Editing a minibinder against an HPt domain

A tyrosine, with its broad aromatic ring, is the landmark of this binding site. Nearby lie leucine and methionine side chains, a few acidic residues and a glycine-containing loop. The target is a histidine-containing phosphotransfer (HPt) domain protein from Thiohalophilus, and the binder is a helical minibinder of 64 residues. All structures and binding effects here are computed, not measured.

Target sequence: MAENSSSTDNRALLDKDQALEQAGGSESLARELFGMLLDDLPVLRQQLQQAIADDRADAMWDHAHKLYGSTVYCGVPALREAARAMEECIKQQNKAELTACFAQLAAEIERLLEQGPQLTEQLRRDE

Starting binder: SEAEMLEKLRRLVPVLRRERRADGSPDAEEKFEDNSKRATRFLLLRSGQPPTPEAVERALAEVQ

Folding the sequences together gives this model.
């Protein structure tokens, strides 16, 4: 088999099994947490974008940390990894990479928001 | 903020309570308790706060 790149190229918007596991087997809880994430993402994206534009490192960290925390229990591996990478860029004071990290994060936010209603319905399924 | 976190928790606990009532299994109460803690840990993380056992218990005491 070729080298496994799934750890960096895994672009699943929603991993339903992971979301259910993180919600303790409760489909209702998984859907509620995912819904809260979807509600938060536009505001968190705007706040982080503004903090970067203002070059305010403490605000960058605060917003990125809340964004990452919001992803932890929701089974969203692509967004979670982008949020983790954003935190690392901020933590290492890697200003040359901030724009690239944010662009990747914003792209994953947009992918998730675009498909959010369909993905939320998948968590409700009685299958 | 703590007030927003508690507001969201007050919305989630009834969802879990209904699930407990509908669950016929002998472990329904344990699942409810565990999932209430999971919901609280999520909300703490969402607010940028560490999800310590003490913070979880304080939040649940406020809404239950």
């Amino acid at each position: 088999m070729a080298e496994n790149s799934s750890s960096t190229d895994n672009r699943a918007l929603l991993d339903k099994d992971q979301a259910l596991e993180q919600a303790g087997g409760s489909e209702s809880l998984a859907r509620e947490l995912f819904g809260m994430l979807l509600d938060d993402l536009p505001v968190l994206r705007q706040q982080l974008q503004q903090a970067i534009a203002d070059d305010r490192a403490d605000a960058m960290w605060d917003h990125a940390h809340k964004l990452y925390g919001s992803t932890v229990y929701c089974g969203v591996p692509a967004l979670r990894e982008a949020a983790r990478a954003m935190e690392e860029c901020i933590k290492q004071q890697n200003k040359a990479e901030l724009t690239a990290c944010f662009a990747q994060l914003a792209a994953e936010i947009e992918r998730l928001l675009e498909q959010g209603p369909q993905l939320t319905e998948q968590l409700r399924r009685d299958e | 903020s703590e007030a927003e976190m508690l507001e969201k928790l007050r919305r989630l606990v009834p969802v879990l309570r209904r699930e407990r009532r509908a669950d016929g299994s002998p472990d329904a109460e344990e699942k409810f308790e565990d999932n209430s803690k999971r919901a609280t840990r999520f909300l703490l993380l969402r607010s940028g706060q560490p999800p310590t056992p003490e913070a979880v218990e304080r939040a649940l005491a406020e809404v239950q």

At the start, the binder's helix 1 lays L12 against target E32 and M36. Helix 2 sets F42 among target L33, M36, S70, Y73 and C74, while R38 meets target A23 and G24, and R46 forms a salt bridge with target D40. Each step edits the template, meaning the best binder so far, and is compared with it.

Step 1. K8R with R38M: good idea or bad idea for binding?

Result: Bad idea; predicted binding drops sharply. On helix 1, R8 keeps the lysine's contact with target M36 and adds a salt bridge to target D40. On helix 2, M38 touches target Q22 and A23 instead of A23 and G24. Binder R41 loses its hydrogen bond to target Y73, and F42 loses target M36, so a disturbed helix 2 may outweigh the new charge pair.

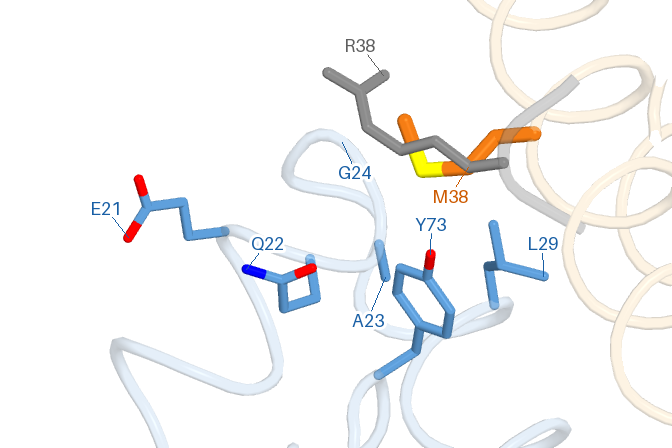
R38M near target E21 to G24, with the old side chain gray, the new one orange and target residues blue. Dashes in these pictures mark polar contacts in a single prediction; the discussion ignores those that don't recur across predictions.

Step 2. Does the variant with L12F and F42M bind the target less well than the template?

Result: Yes, far less well in the prediction. No reliable bound arrangement emerges, so there are no new contacts to read. Both original residues touch target M36. A ring at 12 may crowd that surface, and a flexible methionine may replace the ring at 42 poorly.

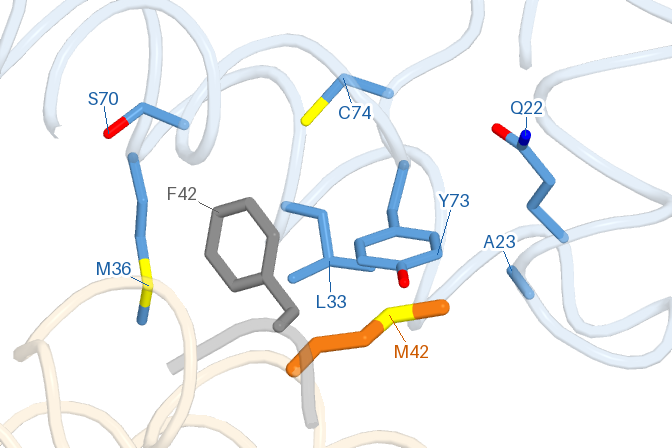
F42M among target L33, M36, S70, Y73 and C74.

Step 3. Could V15K and E19K, both on helix 1, boost affinity for the target?

Result: No, predicted binding stays about level. K15 gives up the valine's contact with target S28 but forms a salt bridge with target E32. K19 loses the glutamate's hydrogen bond to target S26, while binder R38 gains bonds to the backbone of target E21 and Q22. The gains and losses may cancel, and the template stays.

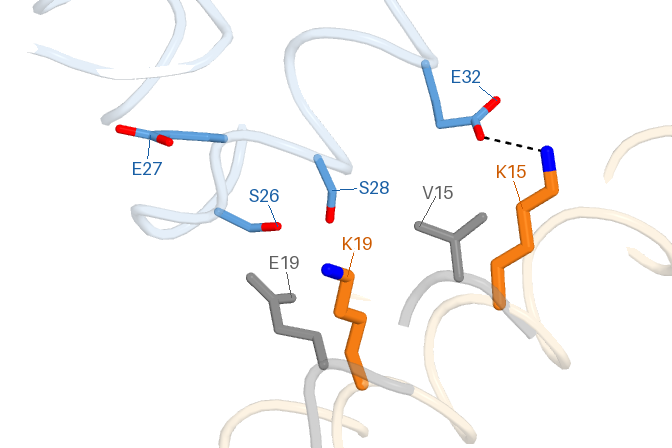
V15K and E19K beside target S26, E27, S28 and E32.

Step 4. Do V15I and L45A make this a weaker binder?

Result: No, a stronger one, as modelled. On helix 1, I15 stays against target E32 and leaves S28. On helix 2, A45 keeps target G69 and Y73 but no longer reaches V72. Binder E19 gains a hydrogen bond to target S28, and R38 bonds to the backbone of target E21 and Q22, although R41 loses its bond to target Y73. The small alanine may let the helix settle better, but neither edit is tested alone. Both enter the template.

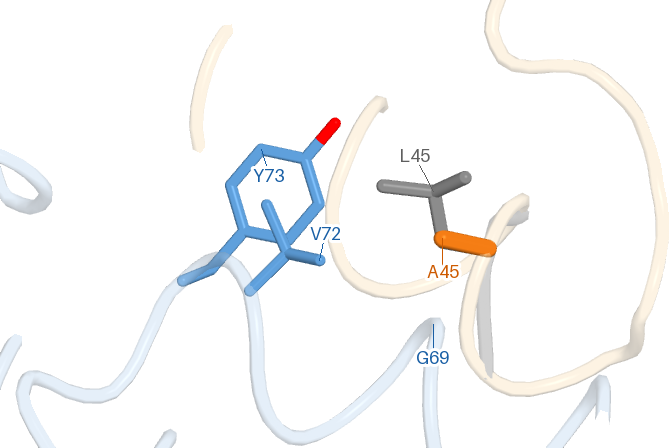
L45A facing target G69, V72 and Y73.

Step 5. Are L43F and R46Y, both on helix 2, a good or bad idea for binding?

Result: A bad idea, with a large fall in predicted affinity. F43 rests against target L33 and M36, where leucine only grazed M36. Y46 touches target S70 and replaces the salt bridge to target D40 with a hydrogen bond. Binder R38 also loses its bonds to the target backbone. The two rings may shift the helix, and neutral tyrosine cannot offset an aspartate's charge as arginine does.

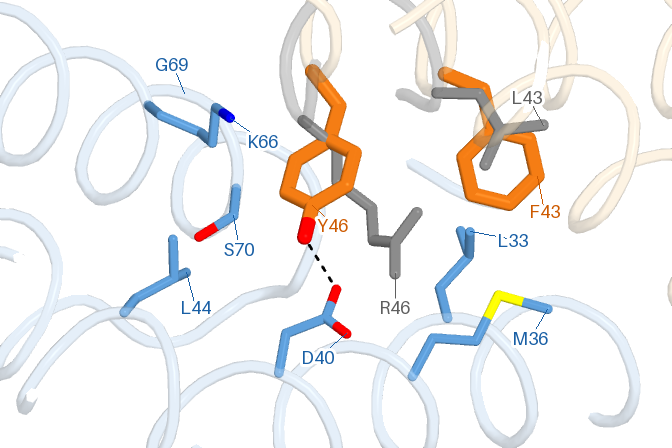
R46Y and L43F near target L33, M36, D40 and S70.

Step 6. Does the variant with P14A and R41A bind less well than the template?

Result: No, it is predicted to bind better. Position 14 makes no lasting target contact before or after, but alanine suits a helix much better than proline and may steady helix 1. On helix 2, A41 still touches target Y73, with no long, flexible side chain to immobilize. Binder N35 regains a contact with target L29. The credit cannot be divided, and both edits join the template.

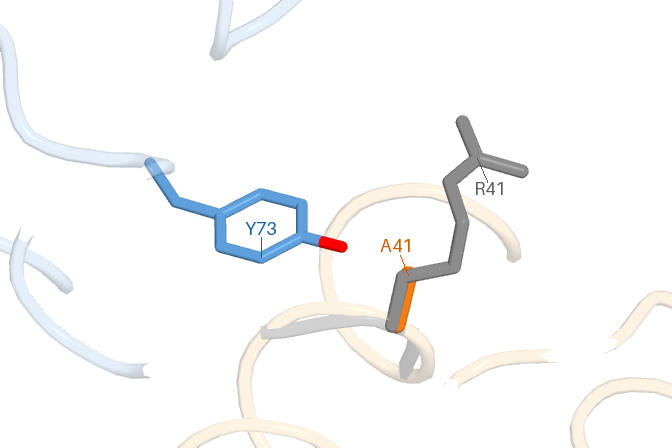
R41A beside target Y73.

Step 7. Could E19S and N35Q strengthen the hold on the target?

Result: No, computed binding is much the same. On helix 1, the shorter S19 loses the hydrogen bond to target S26. On helix 2, the longer Q35 leaves target L29 for the loop at G24 and S26, bonding to the G24 backbone. One link to the loop seems to replace another. Neither edit is kept.

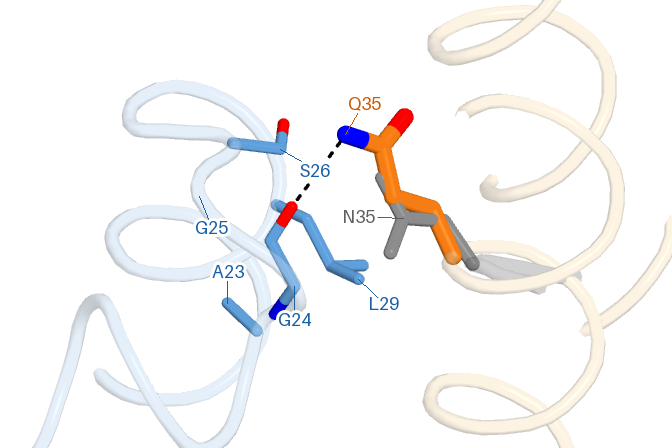
N35Q near target G24, S26 and L29.

Step 8. Do L16Y and S47W weaken the binder?

Result: Yes, it is predicted to be much weaker. On helix 1, Y16 leans on target L29, which leucine only brushed. On helix 2, W47 hardly reaches target K66, just like the serine. Binder R11 loses a salt bridge to target E32. The added bulk buys little contact, though these changes do not fully explain so large a drop.

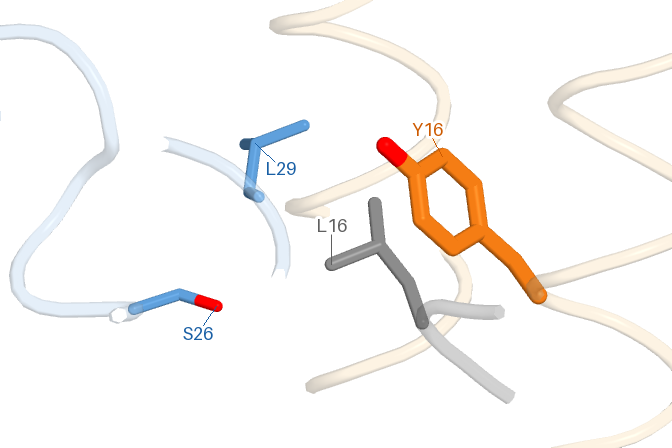
L16Y next to target S26 and L29.

Step 9. L12Y with R38N: good or bad for binding?

Result: Bad; predicted binding falls steeply, and the binder cannot be placed with confidence. Tyrosine may be too bulky for the spot L12 occupies against target E32 and M36. Asparagine is probably too short to reproduce the hydrogen bond from R38 to the backbone of target E21. Either could be responsible.

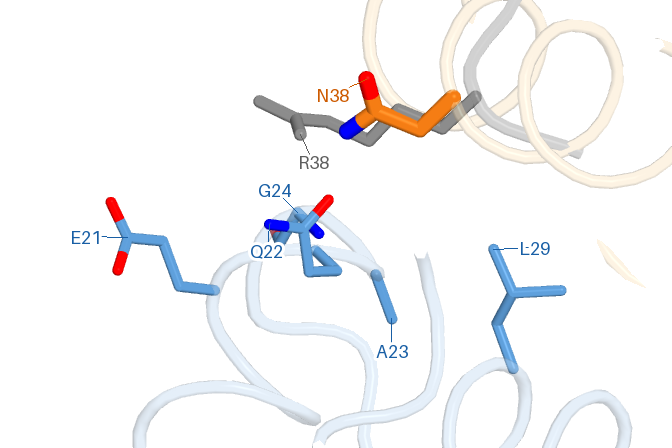
R38N near target E21 to G24 and L29.

Step 10. Does the variant with N35S and R38K, both on helix 2, bind less well than the template?

Result: No, about as well by prediction. K38 preserves the hydrogen bond to the backbone of target E21, while lying against Q22 instead of A23 and G24. S35 only skims target L29, but binder L12 and A39 pick up that contact. Lysine, also long and positive, appears able to stand in for arginine. The template is unchanged.

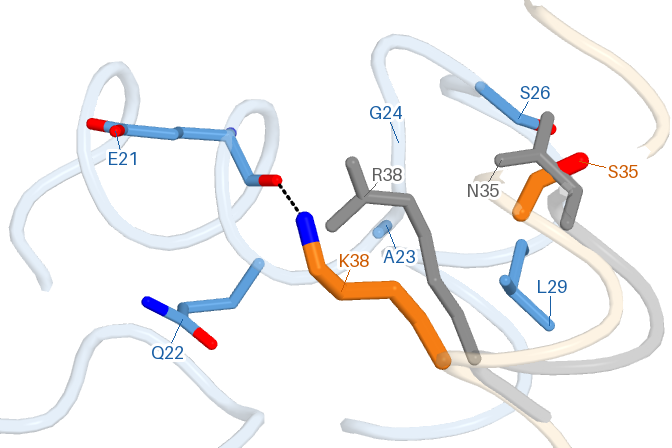
R38K and N35S beside target E21 to G24, S26 and L29.

Step 11. Could L12V and R46L boost affinity?

Result: No, they are expected to reduce it. The shorter V12 keeps target M36 but loses E32. L46 touches target M36, D40 and S70, putting a nonpolar group beside the carboxylate that arginine paired with. Binder K8 now forms a salt bridge to target D40, apparently without making up the loss.

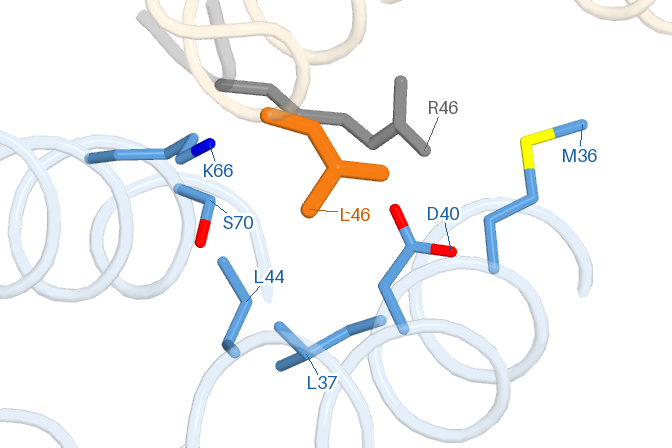
R46L among target M36, D40 and S70.

Step 12. Do I15N and N35F make the binder weaker?

Result: Yes, far weaker as modelled, with no dependable placement on the target. Asparagine removes the nonpolar side chain that lay along target E32 and is less suited to helix 1. On helix 2, phenylalanine may be too large for the space N35 occupies by target L29. Both explanations are tentative.

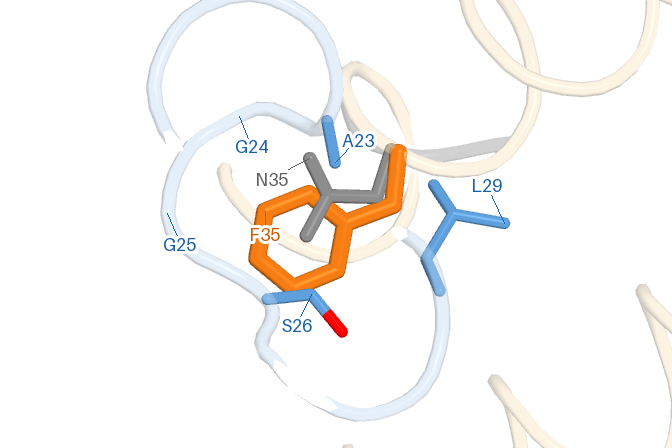
N35F near target A23 to S26 and L29.

Step 13. Is pairing R38F with F42L on helix 2 a good or bad idea?

Result: A bad one; computed affinity drops a long way. F38 touches target Q22, but its ring cannot supply the hydrogen bond to target E21. L42 retains target L33 and Y73 while losing M36, S70 and C74. Binder A41 and A45 both come away from target Y73, suggesting that this stretch of helix no longer sits snugly.

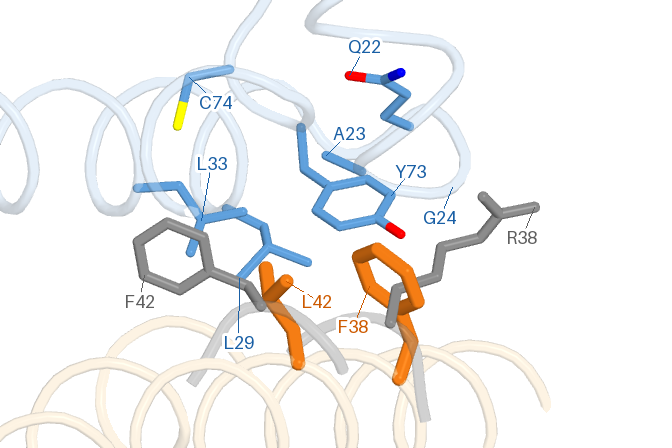
F42L and R38F with target Q22, L33, Y73 and C74.

Step 14. Does the variant with L12Q and A45I bind less well than the template?

Result: Yes, predicted binding is much poorer, and the bound arrangement is too uncertain to interpret. Glutamine puts a polar amide where leucine met target M36. Isoleucine adds a branched side chain where alanine lay against target G69 and Y73, and could hold helix 2 away.

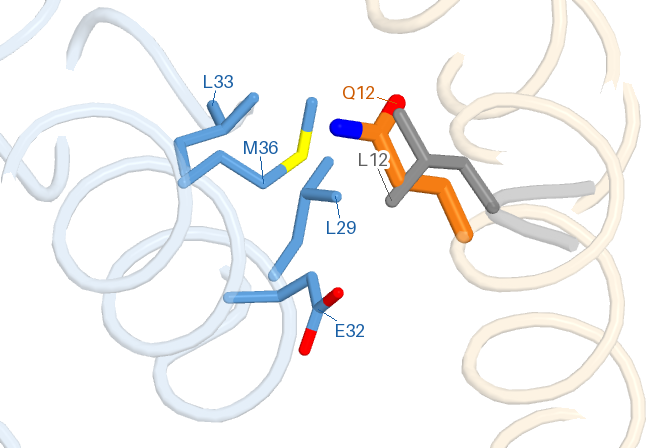
L12Q near target L29, E32, L33 and M36.

Step 15. Could R21A and R58E raise affinity for the target?

Result: No, modelled binding holds roughly steady. Binder positions 21, on helix 1, and 58, on helix 3, have no persistent target contact before or after. That probably explains why a sizeable change in charge matters so little. The edits are not carried forward.

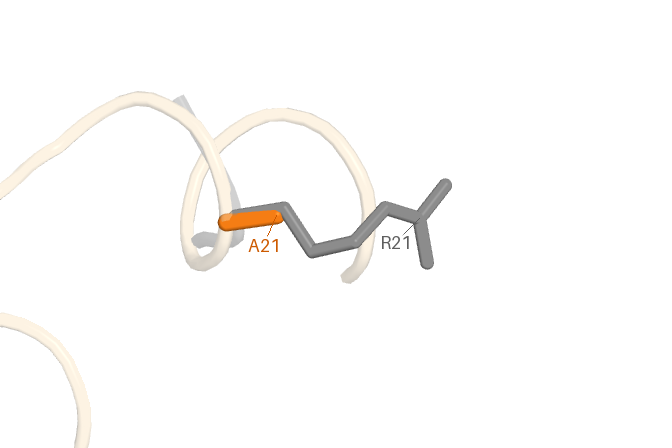
R21A, with no target residue close enough to be drawn.

Step 16. Do E19V and S47L give a weaker binder?

Result: Yes, a much weaker one in the prediction. V19 cannot make the glutamate's hydrogen bond to target S26, and L47, like serine, only grazes target K66. Steps 3 and 7 lose the same bond at little overall cost, so the contacts leave this drop unexplained.

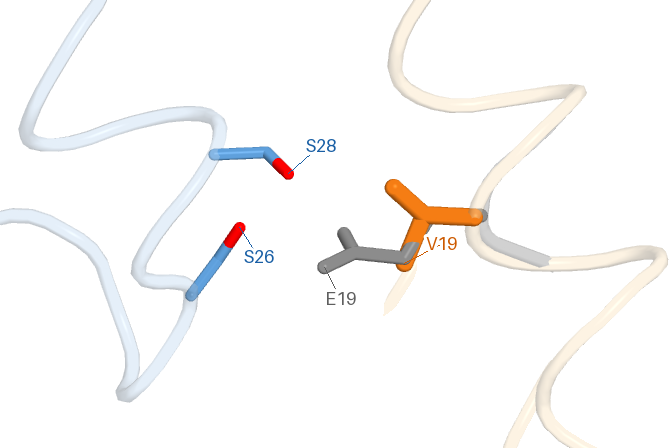
E19V beside target S26 and S28.

Step 17. R38L with A39S, neighbours on helix 2: good idea or bad idea?

Result: Bad idea; predicted binding declines. L38 touches target A23 and Y73, but gives up G24 and the backbone bond to E21. S39 makes only glancing contact with target L29, as alanine did. The lost hydrogen bond is a plausible cause, although serine may also loosen the helix.

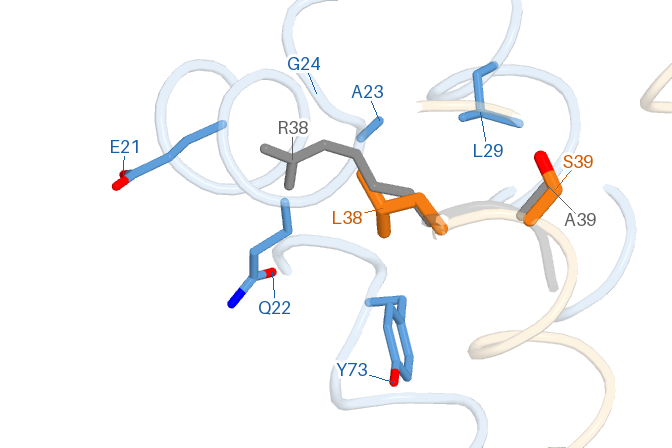
R38L and A39S near target E21 to G24, L29 and Y73.

Step 18. Does the variant with N35E and R38A bind less well than the template?

Result: Yes, it is computed to bind less well. A38 keeps only target A23, and E35 trades target L29 for S26. On helix 1, I15 loses target E32 and E19 loses its bond to target S26. Removing a positive charge while adding a negative one may also suit this acidic region poorly.

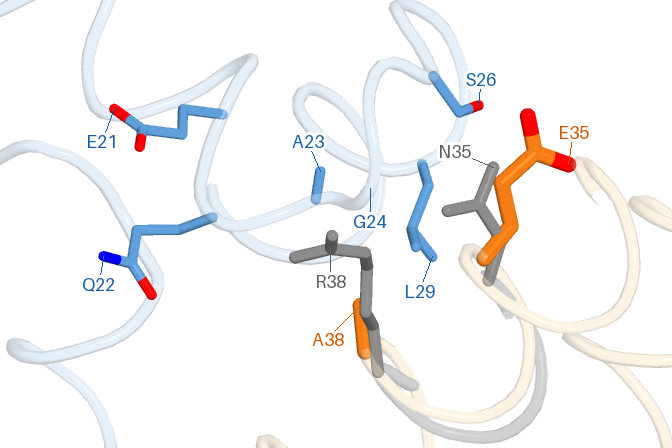
R38A and N35E near target E21 to G24, S26 and L29.

The best design overall is the template from step 6. It carries P14A, V15I, R41A and L45A, is predicted to bind better than the start, and has a confidently modelled interface.

Final binder: SEAEMLEKLRRLVAILRRERRADGSPDAEEKFEDNSKRATAFLLARSGQPPTPEAVERALAEVQ

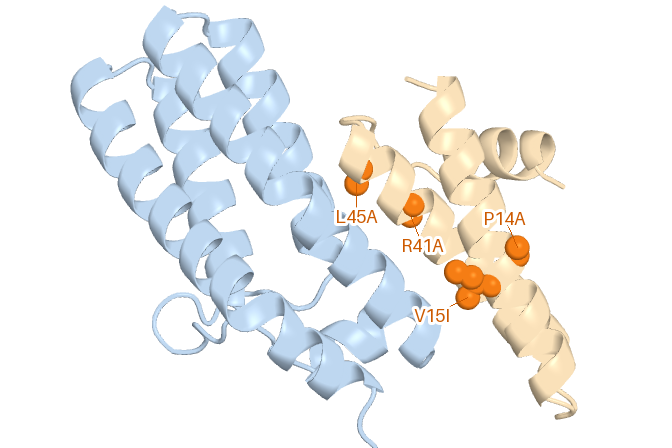
The final complex, with the target pale blue, the binder pale orange and side chains that differ from the start as orange spheres.

What does this target want from a binder? The predictions favor a nonpolar centre, with leucine at binder position 12 against target M36 and phenylalanine at 42 among target L33, M36 and Y73. They favor small side chains at 41 and 45 beside target Y73, along with isoleucine at 15 and a helix-friendly alanine at 14. These edits arrive in pairs, so each individual preference is an inference.

Around that centre, the predictions favor a long, positive hydrogen-bond donor at 38, arginine or lysine, for the backbone of target E21, and arginines at 46 and 11 for target D40 and E32. Binder positions 19 and 35 tolerate some polar alternatives near the target loop. The predictions argue against replacing L12 or F42, removing the charge at 38 or 46, and adding large nonpolar or aromatic groups at 16, 35, 43 or 47. An extra contact is no guarantee of better predicted binding when established ones are lost with it.